Scientist: This site on the integrase of Orientia tsutsugamushi is a largely helical, hydrophobic surface with charged residues around it. How does a minibinder cover the greasy part while accommodating the charges?

The target sequence is: MPVKVFKFTQSALNEIKVPTKEEKIIKCRDIIQRNLLWIISYTGFRRFYLGINIGGIYYKIKIGDSPDLTVAKARKKIQQLKRDIANGINPMDERRKINKERREKREKRLKLKNELTFGQVHVKYIIEYSSLYHKSWKIMAQRVKRYLESLYNKKISEITKEDIQKIFDEITAMKHYVTANSILKLLSPIFNKAIEWGLLEKNPVCGIKRHKEESRSRYVTNEEMGRVMKVLAEKENSQLKEEQKQSKISEKLFLFTALFTAARSGNILAMRWDEISLSEKYGVYQKLRVKIVKLYM

The starting binder is: MSRRERRRRERAAQRFMLLMFDILEELLEMVLDKGKLSRRNRRKIRRILREIRRVKRRKPPAEEAANKFFQFAYEIEEL

Computed backbone of the complex, before any changes:
Amino acid sequence: MPVKVFKFTQSALNEIKVPTKEEKIIKCRDIIQRNLLWIISYTGFRRFYLGINIGGIYYKIKIGDSPDLTVAKARKKIQQLKRDIANGINPMDERRKINKERREKREKRLKLKNELTFGQVHVKYIIEYSSLYHKSWKIMAQRVKRYLESLYNKKISEITKEDIQKIFDEITAMKHYVTANSILKLLSPIFNKAIEWGLLEKNPVCGIKRHKEESRSRYVTNEEMGRVMKVLAEKENSQLKEEQKQSKISEKLFLFTALFTAARSGNILAMRWDEISLSEKYGVYQKLRVKIVKLYM
Amino acid sequence: MSRRERRRRERAAQRFMLLMFDILEELLEMVLDKGKLSRRNRRKIRRILREIRRVKRRKPPAEEAANKFFQFAYEIEEL
């Protein structure tokens, strides 16, 4: 497309018709101020630009919109920018820096939004292994609610060794040394599975020093964890009184919400959720939860 | 999608629904134990619990299980 060269006036620019979509743009250059460009797009936008060579590289820098910026003001602005460039100020370097920072911030935000939380990974773990741990999931839910709730909504990659160490130290301060070790035994296989699923690179439990136990085993296999959790569930059922069960409603509602929240996120469980329509029924779940609380209270 | 993959996804969805029923069953048991219920509502909840236990033993396909779950949810809402 040839550049139209003439003396810029507001009336002359107003007479230029919007190009067709096939033409895309019309470029005009002021004969009075050689570096002043005016470009009209097929969308109807009209803009003034500085067109200038700096260090052998041609730059086209937006300076304002027409007609809000008048021809006279555009020429004046061009002269100021040329003075700045002559003094070593490169306006494109500042714009590139700002645009790069905005792009990086947007990309980081999008990545975090799409990443799975610990709670979502935990639900996936339970579902994938539930046939071995069916009766033990209640104990897991209790421990998650009691000790690990602070991790639940954190993105899996944001959970640090320090986060886990803090929880371990808090339980240790209560002198519940076996419980503190048990939390590490619960967490490690979940994070290892997350690594296997490509969701995480390193297990943040790794390197946390456990309290001394008589057993030499540091790691619990999925099969061993299932047997341990089954035994603990059986002991708790035999010891639990009706009063102890009453304190569990918030724990059950927490897990209920966690399961529905995971299901709404569709892609994380790789299930036939389109056939179940569960995400469309979240409102029904919320009404159910409210009703159960009303009936209980 | 492979036949093996399809079966694995169906089993995962089926297990998910069984966990949902486990939670609902326990919540209703807690309501029966501690809740303030009319005699009529107590009988309705006991009936719903029996049906939940029957569904859990049958282990139906995930879509059928989900339909049953929401049927029970609507019945509970009407109490």

Colleague: Its first helix lays nonpolar side chains against target F256, L259 and their neighbours, while its third helix covers target V284 and L288. All structures and outcomes here are computed predictions, not measurements.

Scientist: What does M30L do? In the binder's first helix, M30 rests against target K248, I249 and Y296.

Colleague: It ranks far lower than the starting sequence, and no reliable bound arrangement emerges. Leucine is also hydrophobic, so the position may depend on methionine's longer, flexible, unbranched shape.

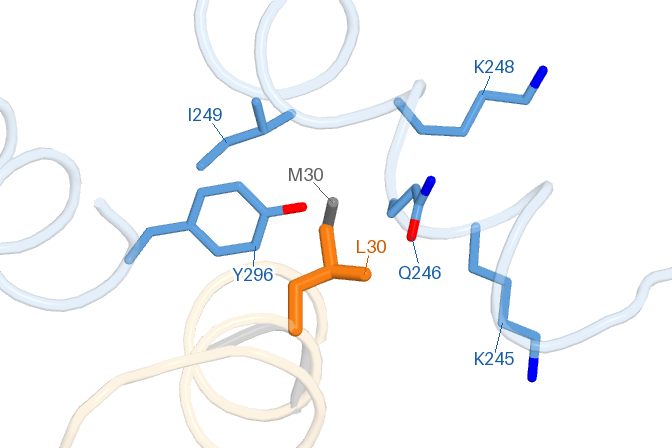
M30L is overlaid on the parent pose near target K248, I249 and Y296, with the old side chain gray, the new one orange and target residues blue. Here and below, any dashes link polar atoms that lie close in one sampled model; some don't hold up in repeat predictions, and the text doesn't count them.

Scientist: What about I23Y/E77D? Binder I23, in the first helix, touches target W137, K252, L255 and F256, and binder E77, in the third, touches target K287.

Colleague: Predicted binding is much weaker, and the binder's placement is uncertain. Tyrosine may crowd the hydrophobic space that isoleucine fills, but either mutation could be responsible.

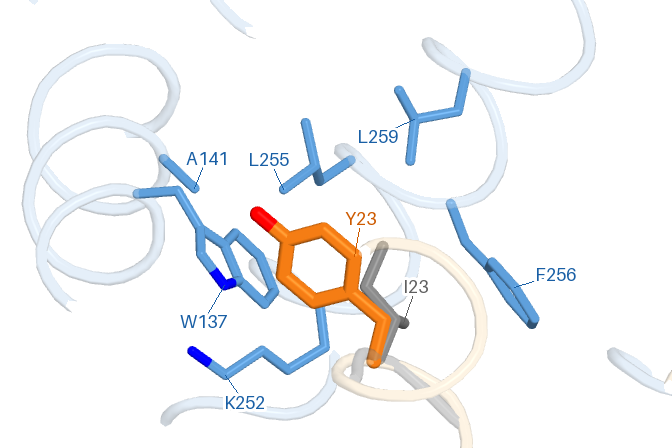
I23Y is overlaid on the parent pose among target W137, K252, L255 and F256.

Scientist: And A73R, where the alanine in the third helix sits against target L288?

Colleague: That is expected to hurt greatly. There is no dependable complex to inspect, though a long, charged arginine plausibly fits badly where a methyl group meets a leucine.

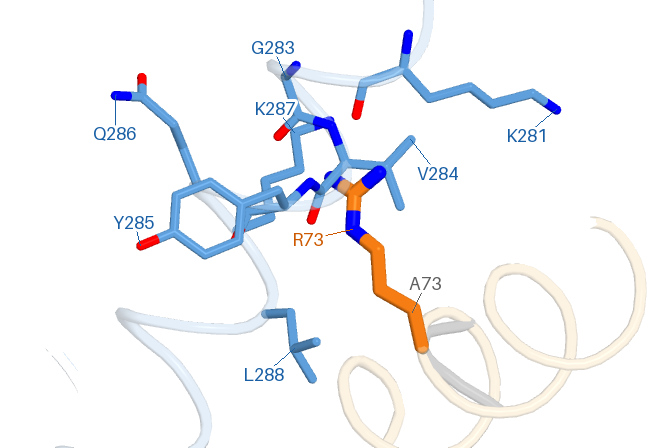
A73R is overlaid on the parent pose near target V284, K287 and L288.

Scientist: How does M30Y/E77D fare? It changes the methionine beside target K248, I249 and Y296, and the glutamate beside target K287.

Colleague: It ranks far lower, with no convincing placement. A rigid ring might, like leucine, be a poor substitute for flexible methionine, but E77D confounds that reading. The starting sequence remains the parent.

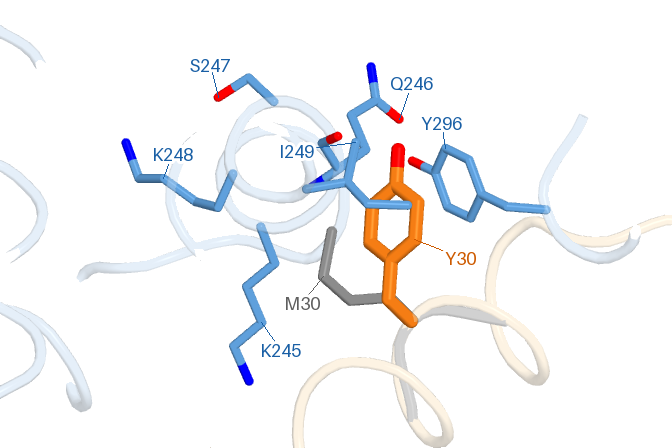
M30Y is overlaid on the parent pose beside target K248, I249 and Y296.

Scientist: What happens with M17W? Binder M17, in the first helix, has no consistent contact with the target.

Colleague: The design ranks higher and becomes the parent sequence. W17 reaches target L278, and binder L24 now meets target F256. Meanwhile binder F16 leaves target L278, binder A66 leaves target I276, and binder L79 loses its backbone hydrogen bond to target K291. The large indole may extend the hydrophobic face and let the helix settle differently.

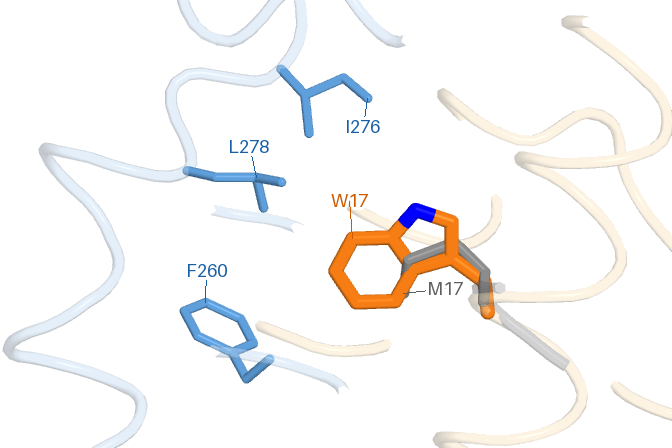
M17W is shown with target F260, I276 and L278.

Scientist: And E26D/L79M? Binder E26, in the first helix, forms salt bridges with target K138 and K252, while the binder's terminal L79 only grazes target K291 and L295.

Colleague: Predicted binding is stronger, so both mutations join the parent sequence. D26 keeps the salt bridges and now also lies against target K138. The M79 backbone hydrogen-bonds to target K291, and binder R9 picks up target M271. A shorter acid may sit more snugly between the lysines, or the terminus may be better placed, but neither mutation can take the credit alone.

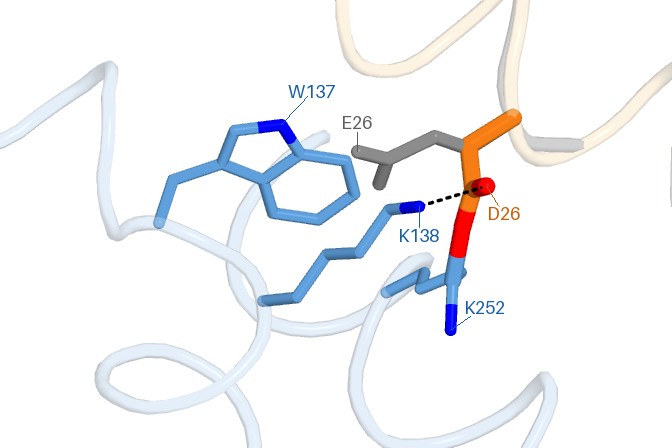
E26D is shown with target W137, K138 and K252.

Scientist: What does L37K do? That leucine lies in the loop after the first helix and touches target L295.

Colleague: It is expected to help and is carried forward. K37 still lies against target L295 and adds a hydrogen bond to its backbone. Lysine probably suits this spot because its carbon chain preserves the packing while its amine can reach a carbonyl. Elsewhere, binder R8 gains a salt bridge with target E128 that the parent lacks, while binder R9 and A13 lose target M271 and W273, respectively.

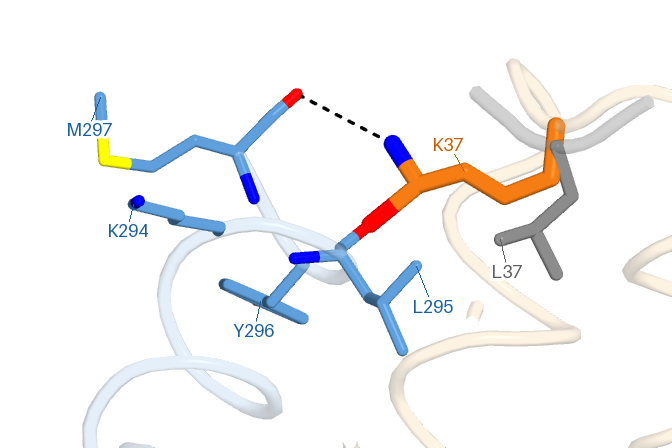
L37K is shown with target K294, L295, Y296 and M297.

Scientist: How about F16I? In the parent sequence, this ring on the first helix contacts target I127, L259, A263 and M271.

Colleague: The design ranks far lower. I16 keeps target L259 but otherwise meets target M225, I268 and L269 in an altered arrangement. Binder L19 trades target W137 for M229, binder R8 loses its salt bridge, and binder R15 loses its hydrogen bond to the target I127 backbone. The broad aromatic ring may hold this end of the helix in place as a smaller, branched side chain cannot.

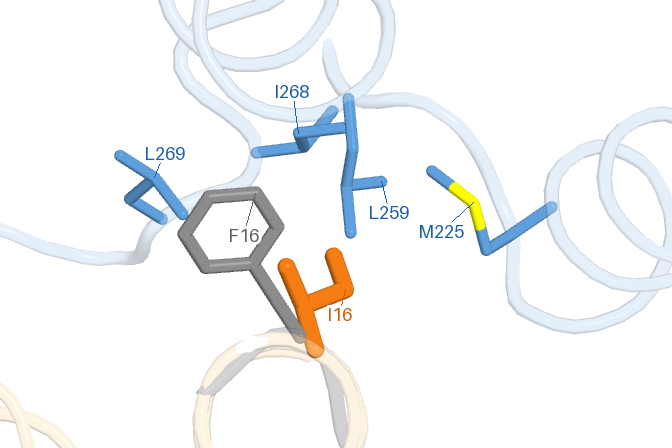
F16I is shown with the old binder overlaid on the new pose, near target M225, L259, I268 and L269.

Scientist: And I23L? The isoleucine currently touches target W137, L255 and F256.

Colleague: Predicted binding is weaker. L23 keeps target W137 and F256 but loses L255. Binder L19 gains target I127, and the salt bridge from binder R8 disappears. The isomers differ only in branching, which suggests that shape matters here, consistent with the design containing I23Y.

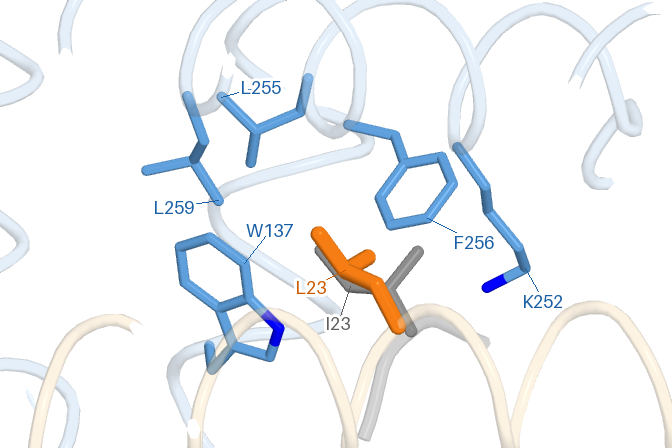
I23L is shown with target W137, L255 and F256.

Scientist: What about L27R? Binder L27, in the first helix, sits among target I249, K252, L253, F256 and I292.

Colleague: It is expected to hurt badly, and the binder has no well-defined position on the target. The likely cost is burying a positive charge in a mostly nonpolar pocket beside a lysine.

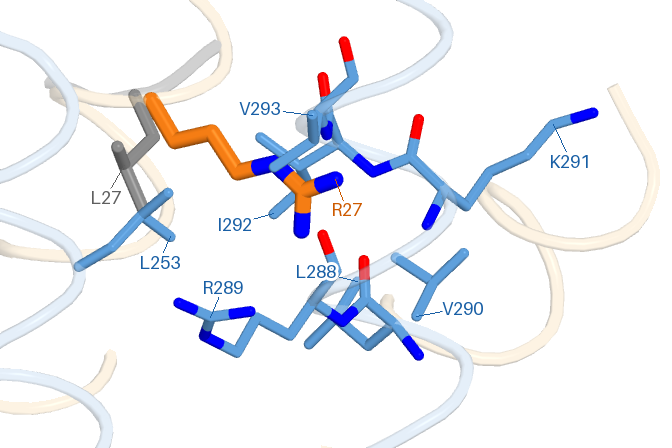
L27R is overlaid on the parent pose near target L253, L288 and I292.

Scientist: And L19E, on the same helix, where leucine contacts target W137 and L259?

Colleague: That ranks far below the parent sequence, without a trustworthy bound structure. A carboxylate would presumably shed water there and find no compensating charge on those hydrophobic partners.

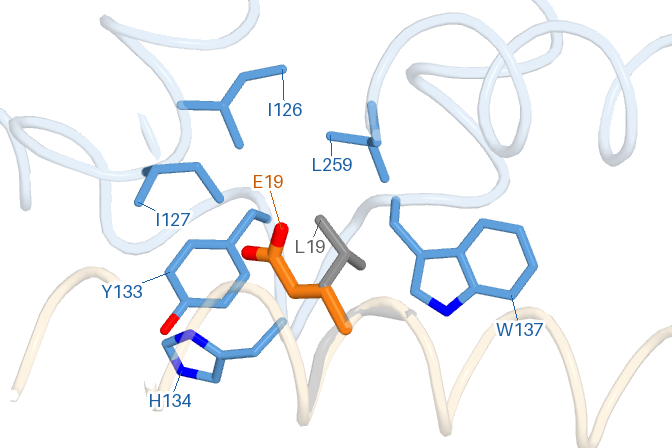
L19E is overlaid on the parent pose near target I127, H134, W137 and L259.

Scientist: What does K34E/E77D do? Binder K34, late in the first helix, lies along target Y296 and hydrogen-bonds to its backbone. Binder E77 still touches target K287.

Colleague: Predicted binding is far weaker, and the new contacts cannot be assigned. Glutamate cannot replace lysine as a side-chain hydrogen-bond donor, which may matter. However, every design containing E77D ranks far lower, and that mutation never appears alone, so its share is unknown.

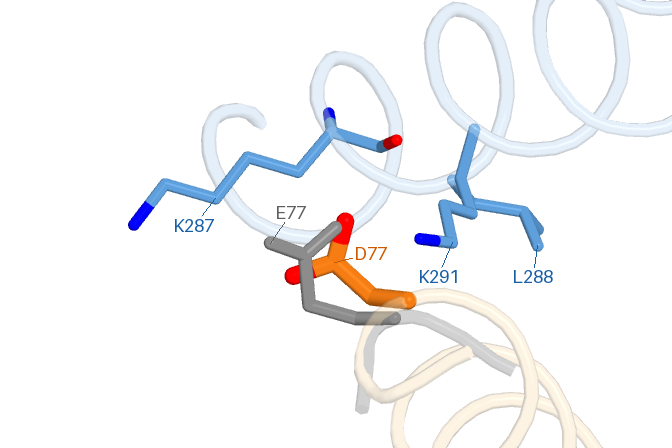
E77D is overlaid on the parent pose beside target K287, L288 and K291.

Scientist: How does L49I fare? Binder L49 is in the second helix and makes no lasting contact with the target.

Colleague: It ranks lower. I49 makes none either, yet binder R8 loses target E128 and binder I76 loses target K291. The contacts do not explain why; an indirect effect on the binder's fold is possible.

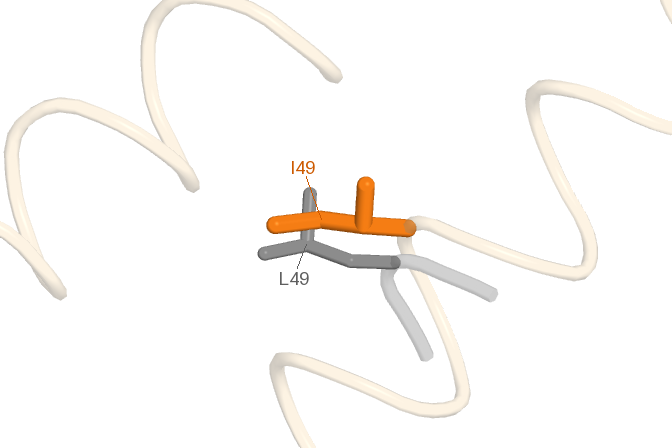
L49I is shown with no target residue close enough to be drawn.

Scientist: And E77Y, replacing the glutamate that lies against target K287?

Colleague: It is expected to hurt severely, and the modelled complex is unreliable. Glutamate's reach and negative charge may both suit the neighbouring lysine. Tyrosine gives up the charge and aspartate the reach, although only tyrosine's effect is isolated.

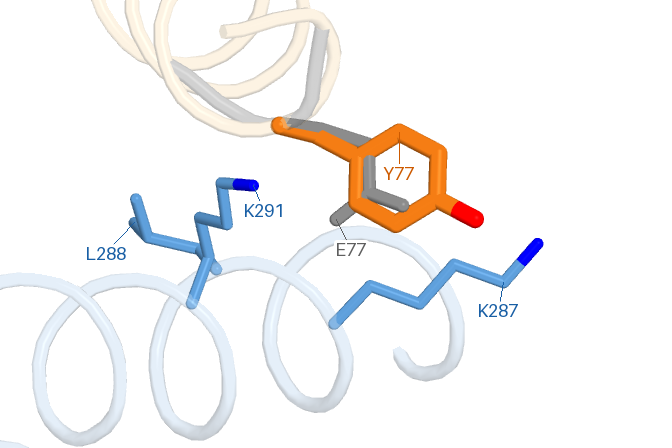
E77Y is overlaid on the parent pose beside target K287, L288 and K291.

Scientist: Which design ranks highest overall?

Colleague: The one carrying M17W/E26D/L37K/L79M, which ranks far higher than the start and has a confidently predicted interface. W17 is not among its steady contacts, so that mutation's predicted benefit may be indirect.

Its sequence is: MSRRERRRRERAAQRFWLLMFDILEDLLEMVLDKGKKSRRNRRKIRRILREIRRVKRRKPPAEEAANKFFQFAYEIEEM

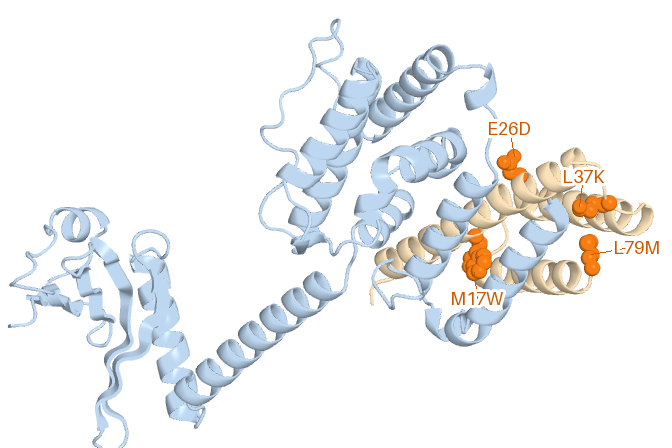
The whole final complex shows the target in pale blue, the binder in pale orange and the side chains that differ from the start as orange spheres.

Scientist: So what does this target want from a binder?

Colleague: The predictions favor a closely fitted hydrophobic face on the binder's first helix: an aromatic ring at 16, leucines at 19 and 27, isoleucine at 23 and flexible methionine at 30. On the third helix they favor a small residue at 73 and glutamate at 77. Binder M20, F69 and F70 also cover the hydrophobic surface, though no mutation probes them.

Around the edge, they favor an acid at 26 between target K138 and K252, and lysine at 37, perhaps also at 34, to reach the target backbone at L295 and Y296. They disfavor charges within the hydrophobic face, bulk at 73, and even conservative-looking swaps that change side-chain shape at 23, 30 or 49.